# Reading the interface between a minibinder and a carboxylesterase

The target is carboxylesterase 2 from Chlorobiaceae, a member of a class of enzymes that hydrolyze esters.

Target sequence: MPRNNTMQLTYLDRPSSSPATPAQLLILLHGYGSNERDLYQIGPYVSDRHRIISVRAPLVLEREMYAWFPLAFTPEGIRVDREEAARARVLLCDFLREITRTHLPEGGKPWLMGFSQGAVMSYLAALNEPGLVSGVIALSGQLPDNAEELNLQHDHFRKLPFLVMHGTYDDVLPVGNGTQAREWLSGNIEDITYHQYGMGHEIIPEQLDQIREWLARKS

The starting design is a helical minibinder of 63 residues: MTIEEKADKYLAENPNIKKAVESEEGLKEFIIARAKNAKEDPEKKLKKMIRLWASILGAVPPN

Backbone model:
């Protein structure tokens, strides 16, 4: 197959400044309407030891604006279209296999950090293929409403550590999405860490320190 | 004025924002529903959310 087919994802790659032995990899997944440079900038603040891969989502909205899947709005909230999200998840999981083979030849699995729609993608990857990832950092996200149906590899999934963070004043994905994710994960995984912050739909400096500590402890 | 009528007025006064918000199926209704559930000042919440989504959609600079 050609190396430039439409199944490849564009990404930025930053080697670790203090490489771990064995190698460690952190994958950054941006939100709707953003791009691979957004979360890339915070990578150095969350780890010196992980190689940072910041992935561009596959759907082009406009120049410099990309998405994992289209938005679906209802008065009750933002819905995740199962078919569109599953298509994006297949692309992401294929990418994770390729990037792991390239950068983790001695073993190990990447860590995922997703913001907003990128957090949804992180949940989908972990639920569908828990064997592909070491753990998930879900920032201002939403657990898919079919998580129970997707959790077919429960014995593997339950061992994954999750860090879930949410803003109390989030007007894009209300804090209830964060607490709902916390509640479901608490019944389904062994290692859940949850924090709320007085913020909107954003990432603030206080979170970066806590992410760095958590990631150092778990990896 | 109802929150719906206030939304319509605000969008009419801000054509670039109106174009962006109304191009996303269901977004206006989502914003209105969230504004109606505000503890305080639903109109302030409405305007805040309209501008937030306009920014996400690229119609205005981020705040």
């Amino acid at each position: 197959m050609p190396r430039n087919n439409t199944m490849q994802l564009t990404y930025l790659d930053r080697p670790s400044s203090s490489p771990a032995t064995p190698a460690q990899l952190l994958i950054l997944l941006h939100g709707y309407g953003s791009n691979e440079r957004d979360l890339y900038q915070i990578g150095p603040y969350v780890s010196d030891r992980h190689r940072i891969i910041s992935v561009r989502a596959p759907l082009v909205l406009e120049r410099e604006m990309y998405a994992w899947f289209p938005l679906a709005f209802t008065p009750e909230g933002i819905r995740v279209d199962r078919e569109e999200a599953a298509r994006a998840r297949v692309l992401l999981c294929d990418f994770l296999r390729e990037i792991t083979r390239t950068h983790l030849p001695e073993g190990g699995k990447p860590w995922l950090m997703g913001f907003s729609q990128g957090a949804v993608m992180s949940y989908l990857a972990a639920l569908n293929e828990p064997g592909l990832v070491s753990g998930v950092i879900a920032l201002s996200g939403q657990l898919p409403d079919n998580a129970e149906e997707l959790n077919l590899q429960h014995d593997h999934f339950r061992k994954l550590p999750f860090l879930v963070m949410h803003g109390t004043y989030d007007d894009v994905l209300p804090v209830g999405n964060g607490t709902q994710a916390r509640e479901w994960l608490s019944g389904n995984i062994e290692d859940i860490t949850y924090h709320q912050y007085g913020m909107g739909h954003e990432i603030i400096p206080e979170q970066l320190d806590q992410i760095r500590e958590w990631l150092a402890r778990k990896s | 004025m109802t929150i719906e009528e206030k939304a319509d007025k605000y969008l009419a006064e801000n054509p670039n924002i109106k174009k962006a918000v109304e191009s996303e199926e269901g977004l206006k209704e989502f914003i209105i529903a969230r504004a109606k559930n505000a503890k305080e000042d639903p109109e302030k919440k409405l305007k805040k959310m309209i501008r937030l989504w306009a920014s996400i959609l690229g119609a205005v600079p981020p705040n």

The site combines strands and loops. It includes a largely nonpolar stretch of the target from F73 to I78, and a loop where acidic D171 sits beside V172. At the start, binder E24, L27, F30, A33 and W53 lie against that stretch. Binder R34, K45 and K48 form salt bridges with target D171, while L52 and W53 cover target V172.

All structures and outcomes here come from computation, and none has been checked by experiment. Each mutant is built on and compared with the best design so far, called the template.

## 1. F30->T + K48->Y

The mutant F30->T + K48->Y ranks lower than the starting design. In the template, F30 on helix 3 rests against target F73, T74, G77 and I78, and K48 on helix 4 pairs with target D171. The mutant cannot be placed reliably on the target. Losing the ring, the positive charge or both could be responsible.

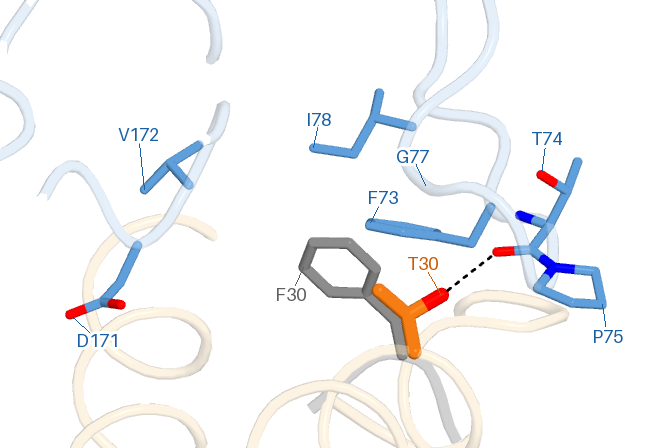
F30->T, with the old side chain in gray, the new one in orange, and target residues including F73, I78 and D171 in blue. Throughout, dashed lines are the polar contacts of just the one model drawn; the discussion ignores those that don't recur across predictions.

## 2. E24->F

E24->F gives a predicted loss. The glutamate sits in the binder loop before helix 3, touching target F73. A ring might seem a natural partner for that phenylalanine, yet no dependable pose emerges, so the contacts cannot tell us why it is disfavored.

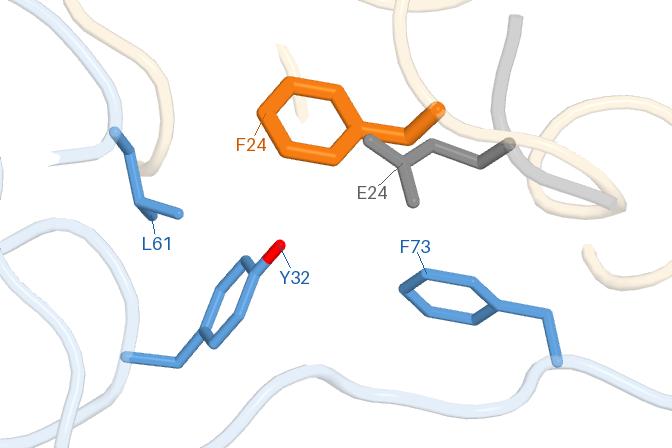
E24->F beside target Y32, L61 and F73.

## 3. F30->Y

F30->Y leaves the ranking about level. Tyrosine keeps the packing on target F73, G77 and I78, drops T74, and hydrogen bonds to the backbone of target V172. These changes may offset each other, and the template keeps F30.

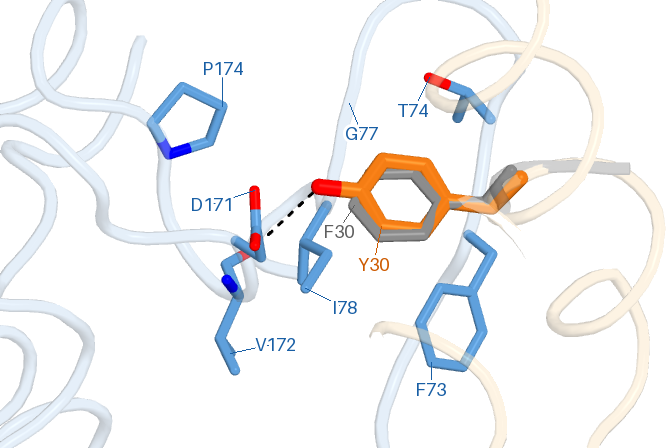
F30->Y among target F73, T74, G77, I78 and V172.

## 4. N37->K

N37->K makes no appreciable difference and is not kept. Neither side chain at this helix 3 position holds a lasting contact with the target, which probably explains the tolerance. Binder R34 loses its hydrogen bond to the backbone of target D170 at no evident cost.

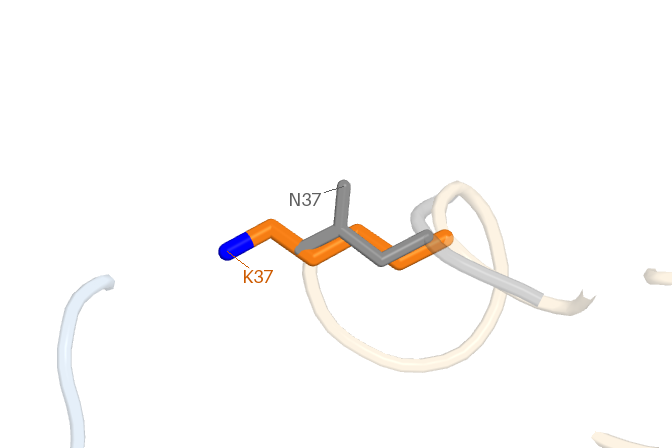
N37->K, with no target residue near enough to draw.

## 5. E24->Q + N37->K

E24->Q + N37->K brings a predicted gain and becomes the template. Q24 still touches target F73, and now also packs against target Y32 and hydrogen bonds to it. K37 stays out of the interface. Elsewhere, binder L57 reaches target M65, while R34 loses its contacts with target D170, D171 and P174.

Since N37->K alone is neutral, glutamine is the likely source of the gain. Its uncharged amide can both donate and accept hydrogen bonds, and may suit these aromatic neighbors better than a carboxylate does.

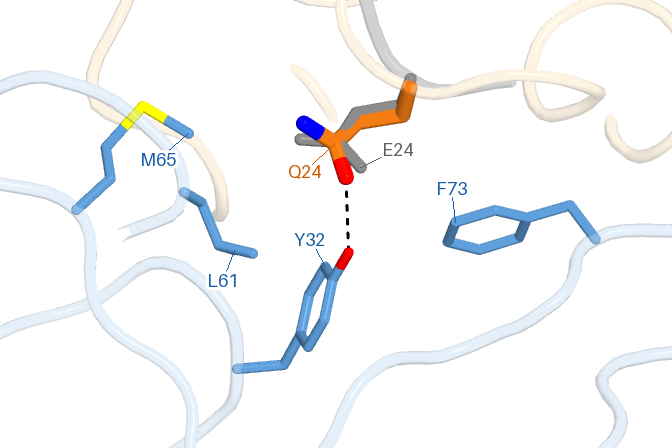
E24->Q near target Y32, M65 and F73, with the old binder laid onto the new pose.

## 6. F30->K

With F30->K, the design ranks far lower. The template's ring lies on the target patch of F73, T74, G77 and I78, whereas the mutant has no trustworthy pose. A flexible, charged side chain is probably a poor substitute for a flat nonpolar face here.

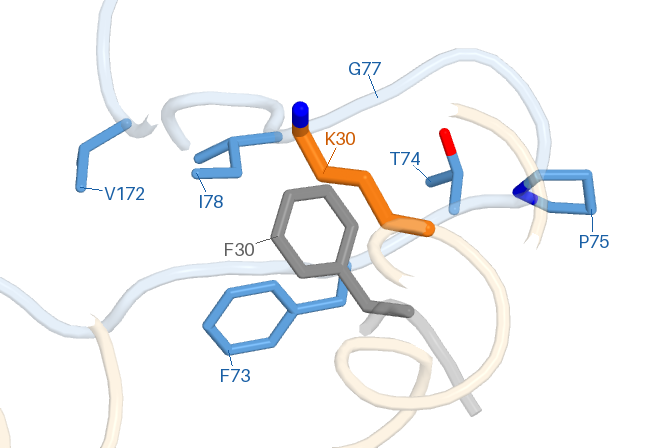
F30->K facing target F73, T74, G77 and I78.

## 7. M49->L

M49->L ranks higher and is carried forward. Both side chains on helix 4 only graze target D171, so the contacts do not explain the gain. Leucine is less flexible than methionine and might steady the binder's own packing.

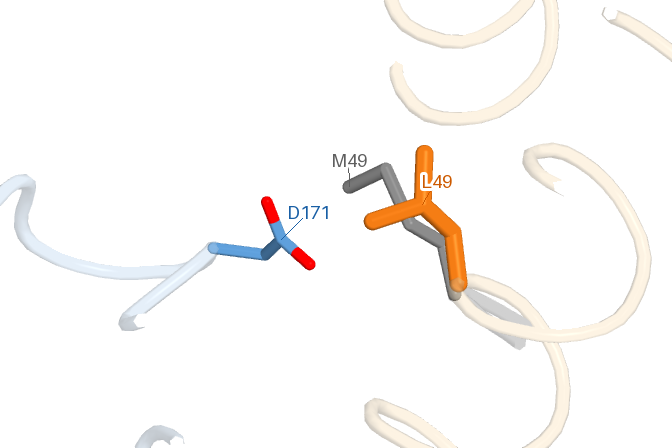
M49->L next to target D171.

## 8. L57->H

L57->H causes a large predicted loss. Leucine on helix 4 lies against target Y32 and M65, but histidine meets target G33 instead. Binder Q24 also stops packing on target Y32 and F73, although I56 gains target V172. The polar ring seems a poor match for the nonpolar surface that leucine covers.

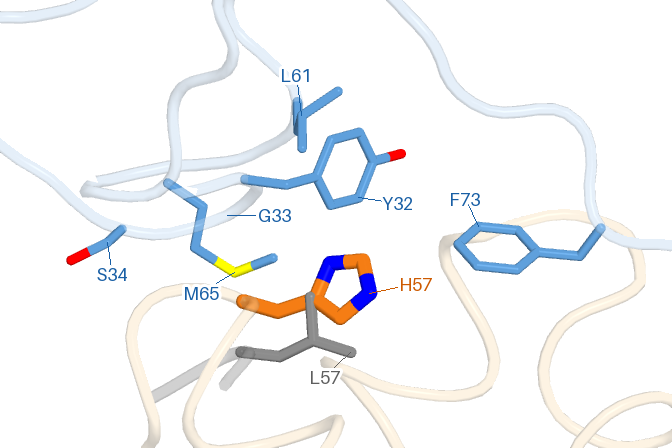
L57->H near target Y32, G33 and M65.

## 9. E25->P + W53->F

The pair E25->P + W53->F ranks far below the template. Binder loop position 25 only brushes target F73, before and after. On helix 4, F53 keeps tryptophan's contacts with target F73 and V172 but loses I78, and binder I56 leaves target H201. The smaller ring is a suspect, but proline also restricts the backbone, and this mutant cannot separate the two.

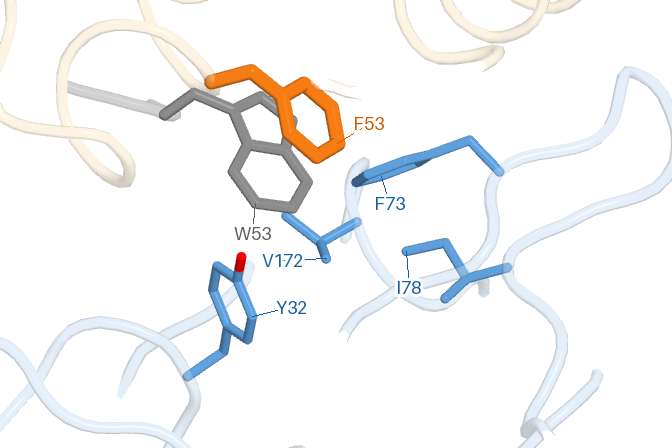
W53->F, from the double mutant, with target Y32, F73, I78 and V172.

## 10. L27->I

A predicted loss follows L27->I. Either isomer on helix 3 touches target F73, but with isoleucine, binder Q24 no longer packs on target Y32 and F73, nor I56 on target H201. Isoleucine branches closer to the backbone, which may shift how the binder sits. Shape can matter even when size is unchanged.

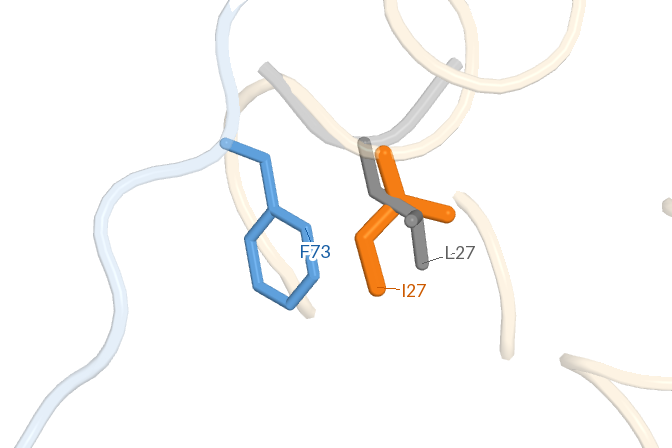
L27->I against target F73.

## 11. L57->E

L57->E ranks much lower. Leucine's packing on target Y32 and M65 gives way to glancing contact with those residues and E62. Binder Q24 loses both its hydrogen bond and its packing with target Y32, and I56 moves from target H201 to Y32. New contacts from binder R34 to target P174 and from W53 to target L71 do not compensate.

As with histidine, polarity appears unwelcome here, and the nearby acid of target E62 may add repulsion.

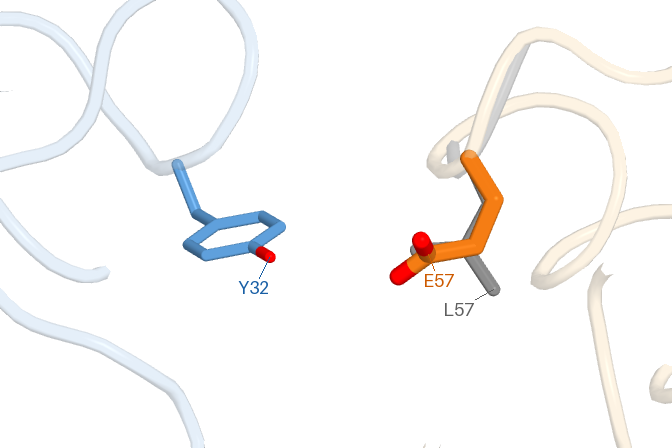
L57->E beside target Y32, with the old binder laid onto the new pose.

## 12. W53->F

On its own, W53->F produces a large predicted loss. Phenylalanine still reaches target F73, I78 and V172, but binder I56 again loses target H201. This mutation is therefore costly even without E25->P. Tryptophan's larger ring system probably fills the space more completely, something a list of partners does not reveal.

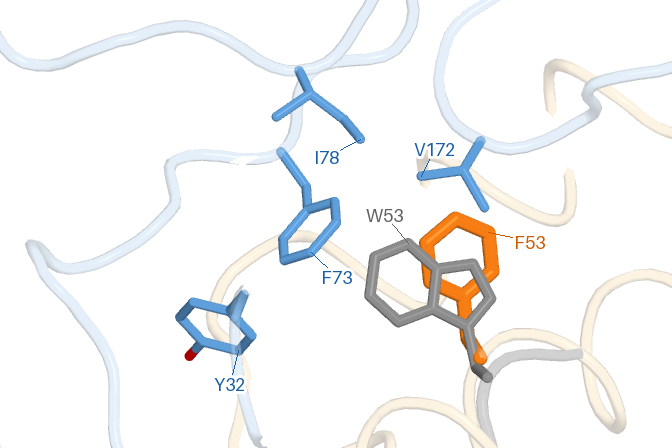
W53->F alone, with target Y32, F73, I78 and V172.

## 13. Q24->R + F30->L

Together, Q24->R + F30->L rank far lower. R24 keeps the hydrogen bond to target Y32 and the contact with F73, but no longer packs on Y32. L30 touches target P75 and G77, giving up F73, T74 and I78.

The changes spread: binder A33, I56 and L57 lose target P75, H201 and M65 respectively, while R34 gains target V172 and P174, and W53 gains target L71. Removing the ring at binder position 30 is a plausible cause, though arginine may share the blame.

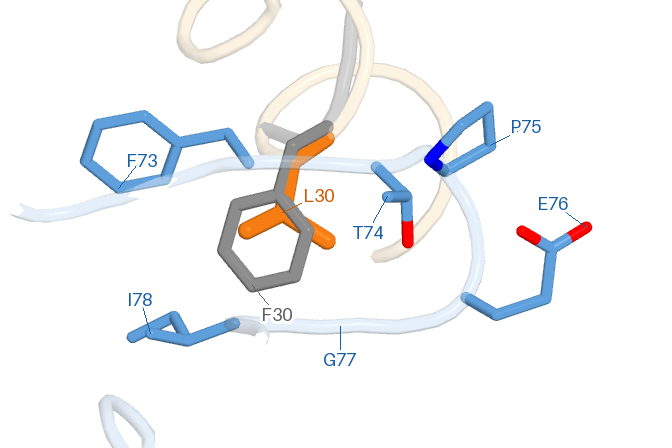
F30->L near target F73, P75, G77 and I78, with the old binder laid onto the new pose.

## 14. F30->Y

On the current template, F30->Y yields a predicted gain and is kept. Tyrosine preserves the packing on target F73, T74, G77 and I78, and binder R34 recovers its salt bridge with target D171.

The same mutation is neutral in mutant 3, where the target T74 contact is lost and that salt bridge is already present. Its value seems to depend on the rest of the binder.

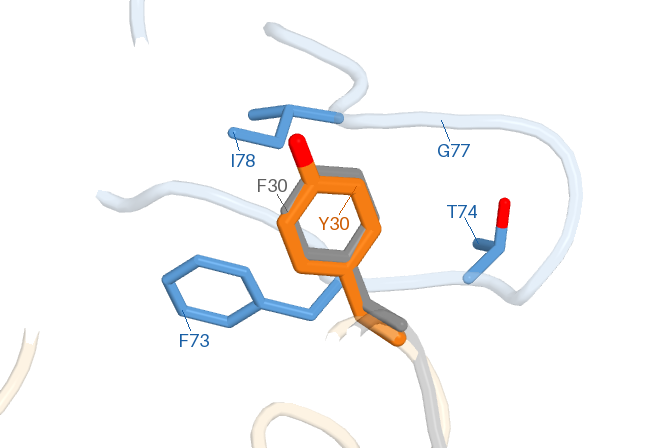
F30->Y against target F73, T74, G77 and I78.

## 15. Y30->W + I56->F

Y30->W + I56->F leads to a large predicted loss. In the template, Y30 covers the patch around target F73, and I56 on helix 4 touches target H201. The mutant's placement is too uncertain to read contacts from. Both mutations add bulk and may crowd the interface, but neither is tested alone.

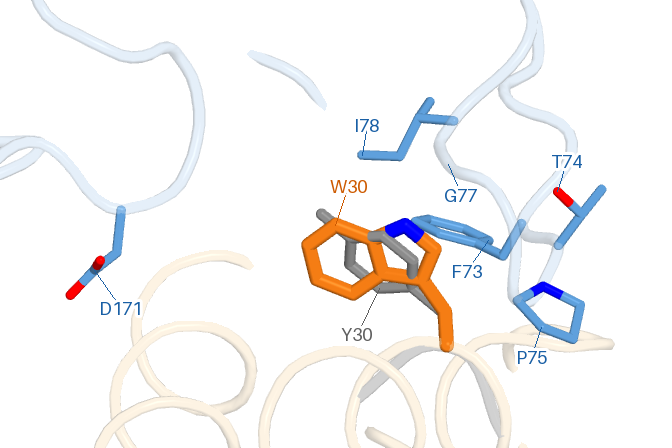
Y30->W near target F73, T74 and I78, with the mutant laid onto the template's pose.

## What this target wants from a binder

The best design is mutant 14, which carries E24->Q + F30->Y + N37->K + M49->L. It ranks far higher than the start, and its interface is predicted with confidence.

Final sequence: MTIEEKADKYLAENPNIKKAVESQEGLKEYIIARAKKAKEDPEKKLKKLIRLWASILGAVPPN

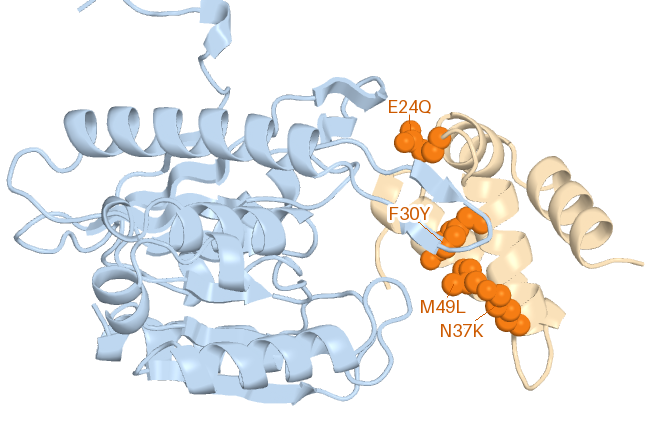
The final complex, with the target in pale blue, the binder in pale orange, and side chains that differ from the start as orange spheres.

The predictions favor well-fitted nonpolar packing around target F73, I78 and V172: leucine at binder position 27, tryptophan at 53, and tyrosine or phenylalanine at 30, with tyrosine ahead in the final background. Near target Y32 and M65, they favor glutamine at binder position 24 and leucine at 57. Leucine is also preferred at binder position 49, while 37 accepts asparagine or lysine. Basic R34, K45 and K48 surround target D171, and L52 and I56 cover target V172 and H201, though no single mutant tests these roles.

In the binder, the predictions argue against lysine at 30, phenylalanine at 24, isoleucine at 27, a smaller ring at 53, and polar or charged side chains at 57. Threonine, leucine and tryptophan at 30 also fare poorly, but each appears only alongside another mutation.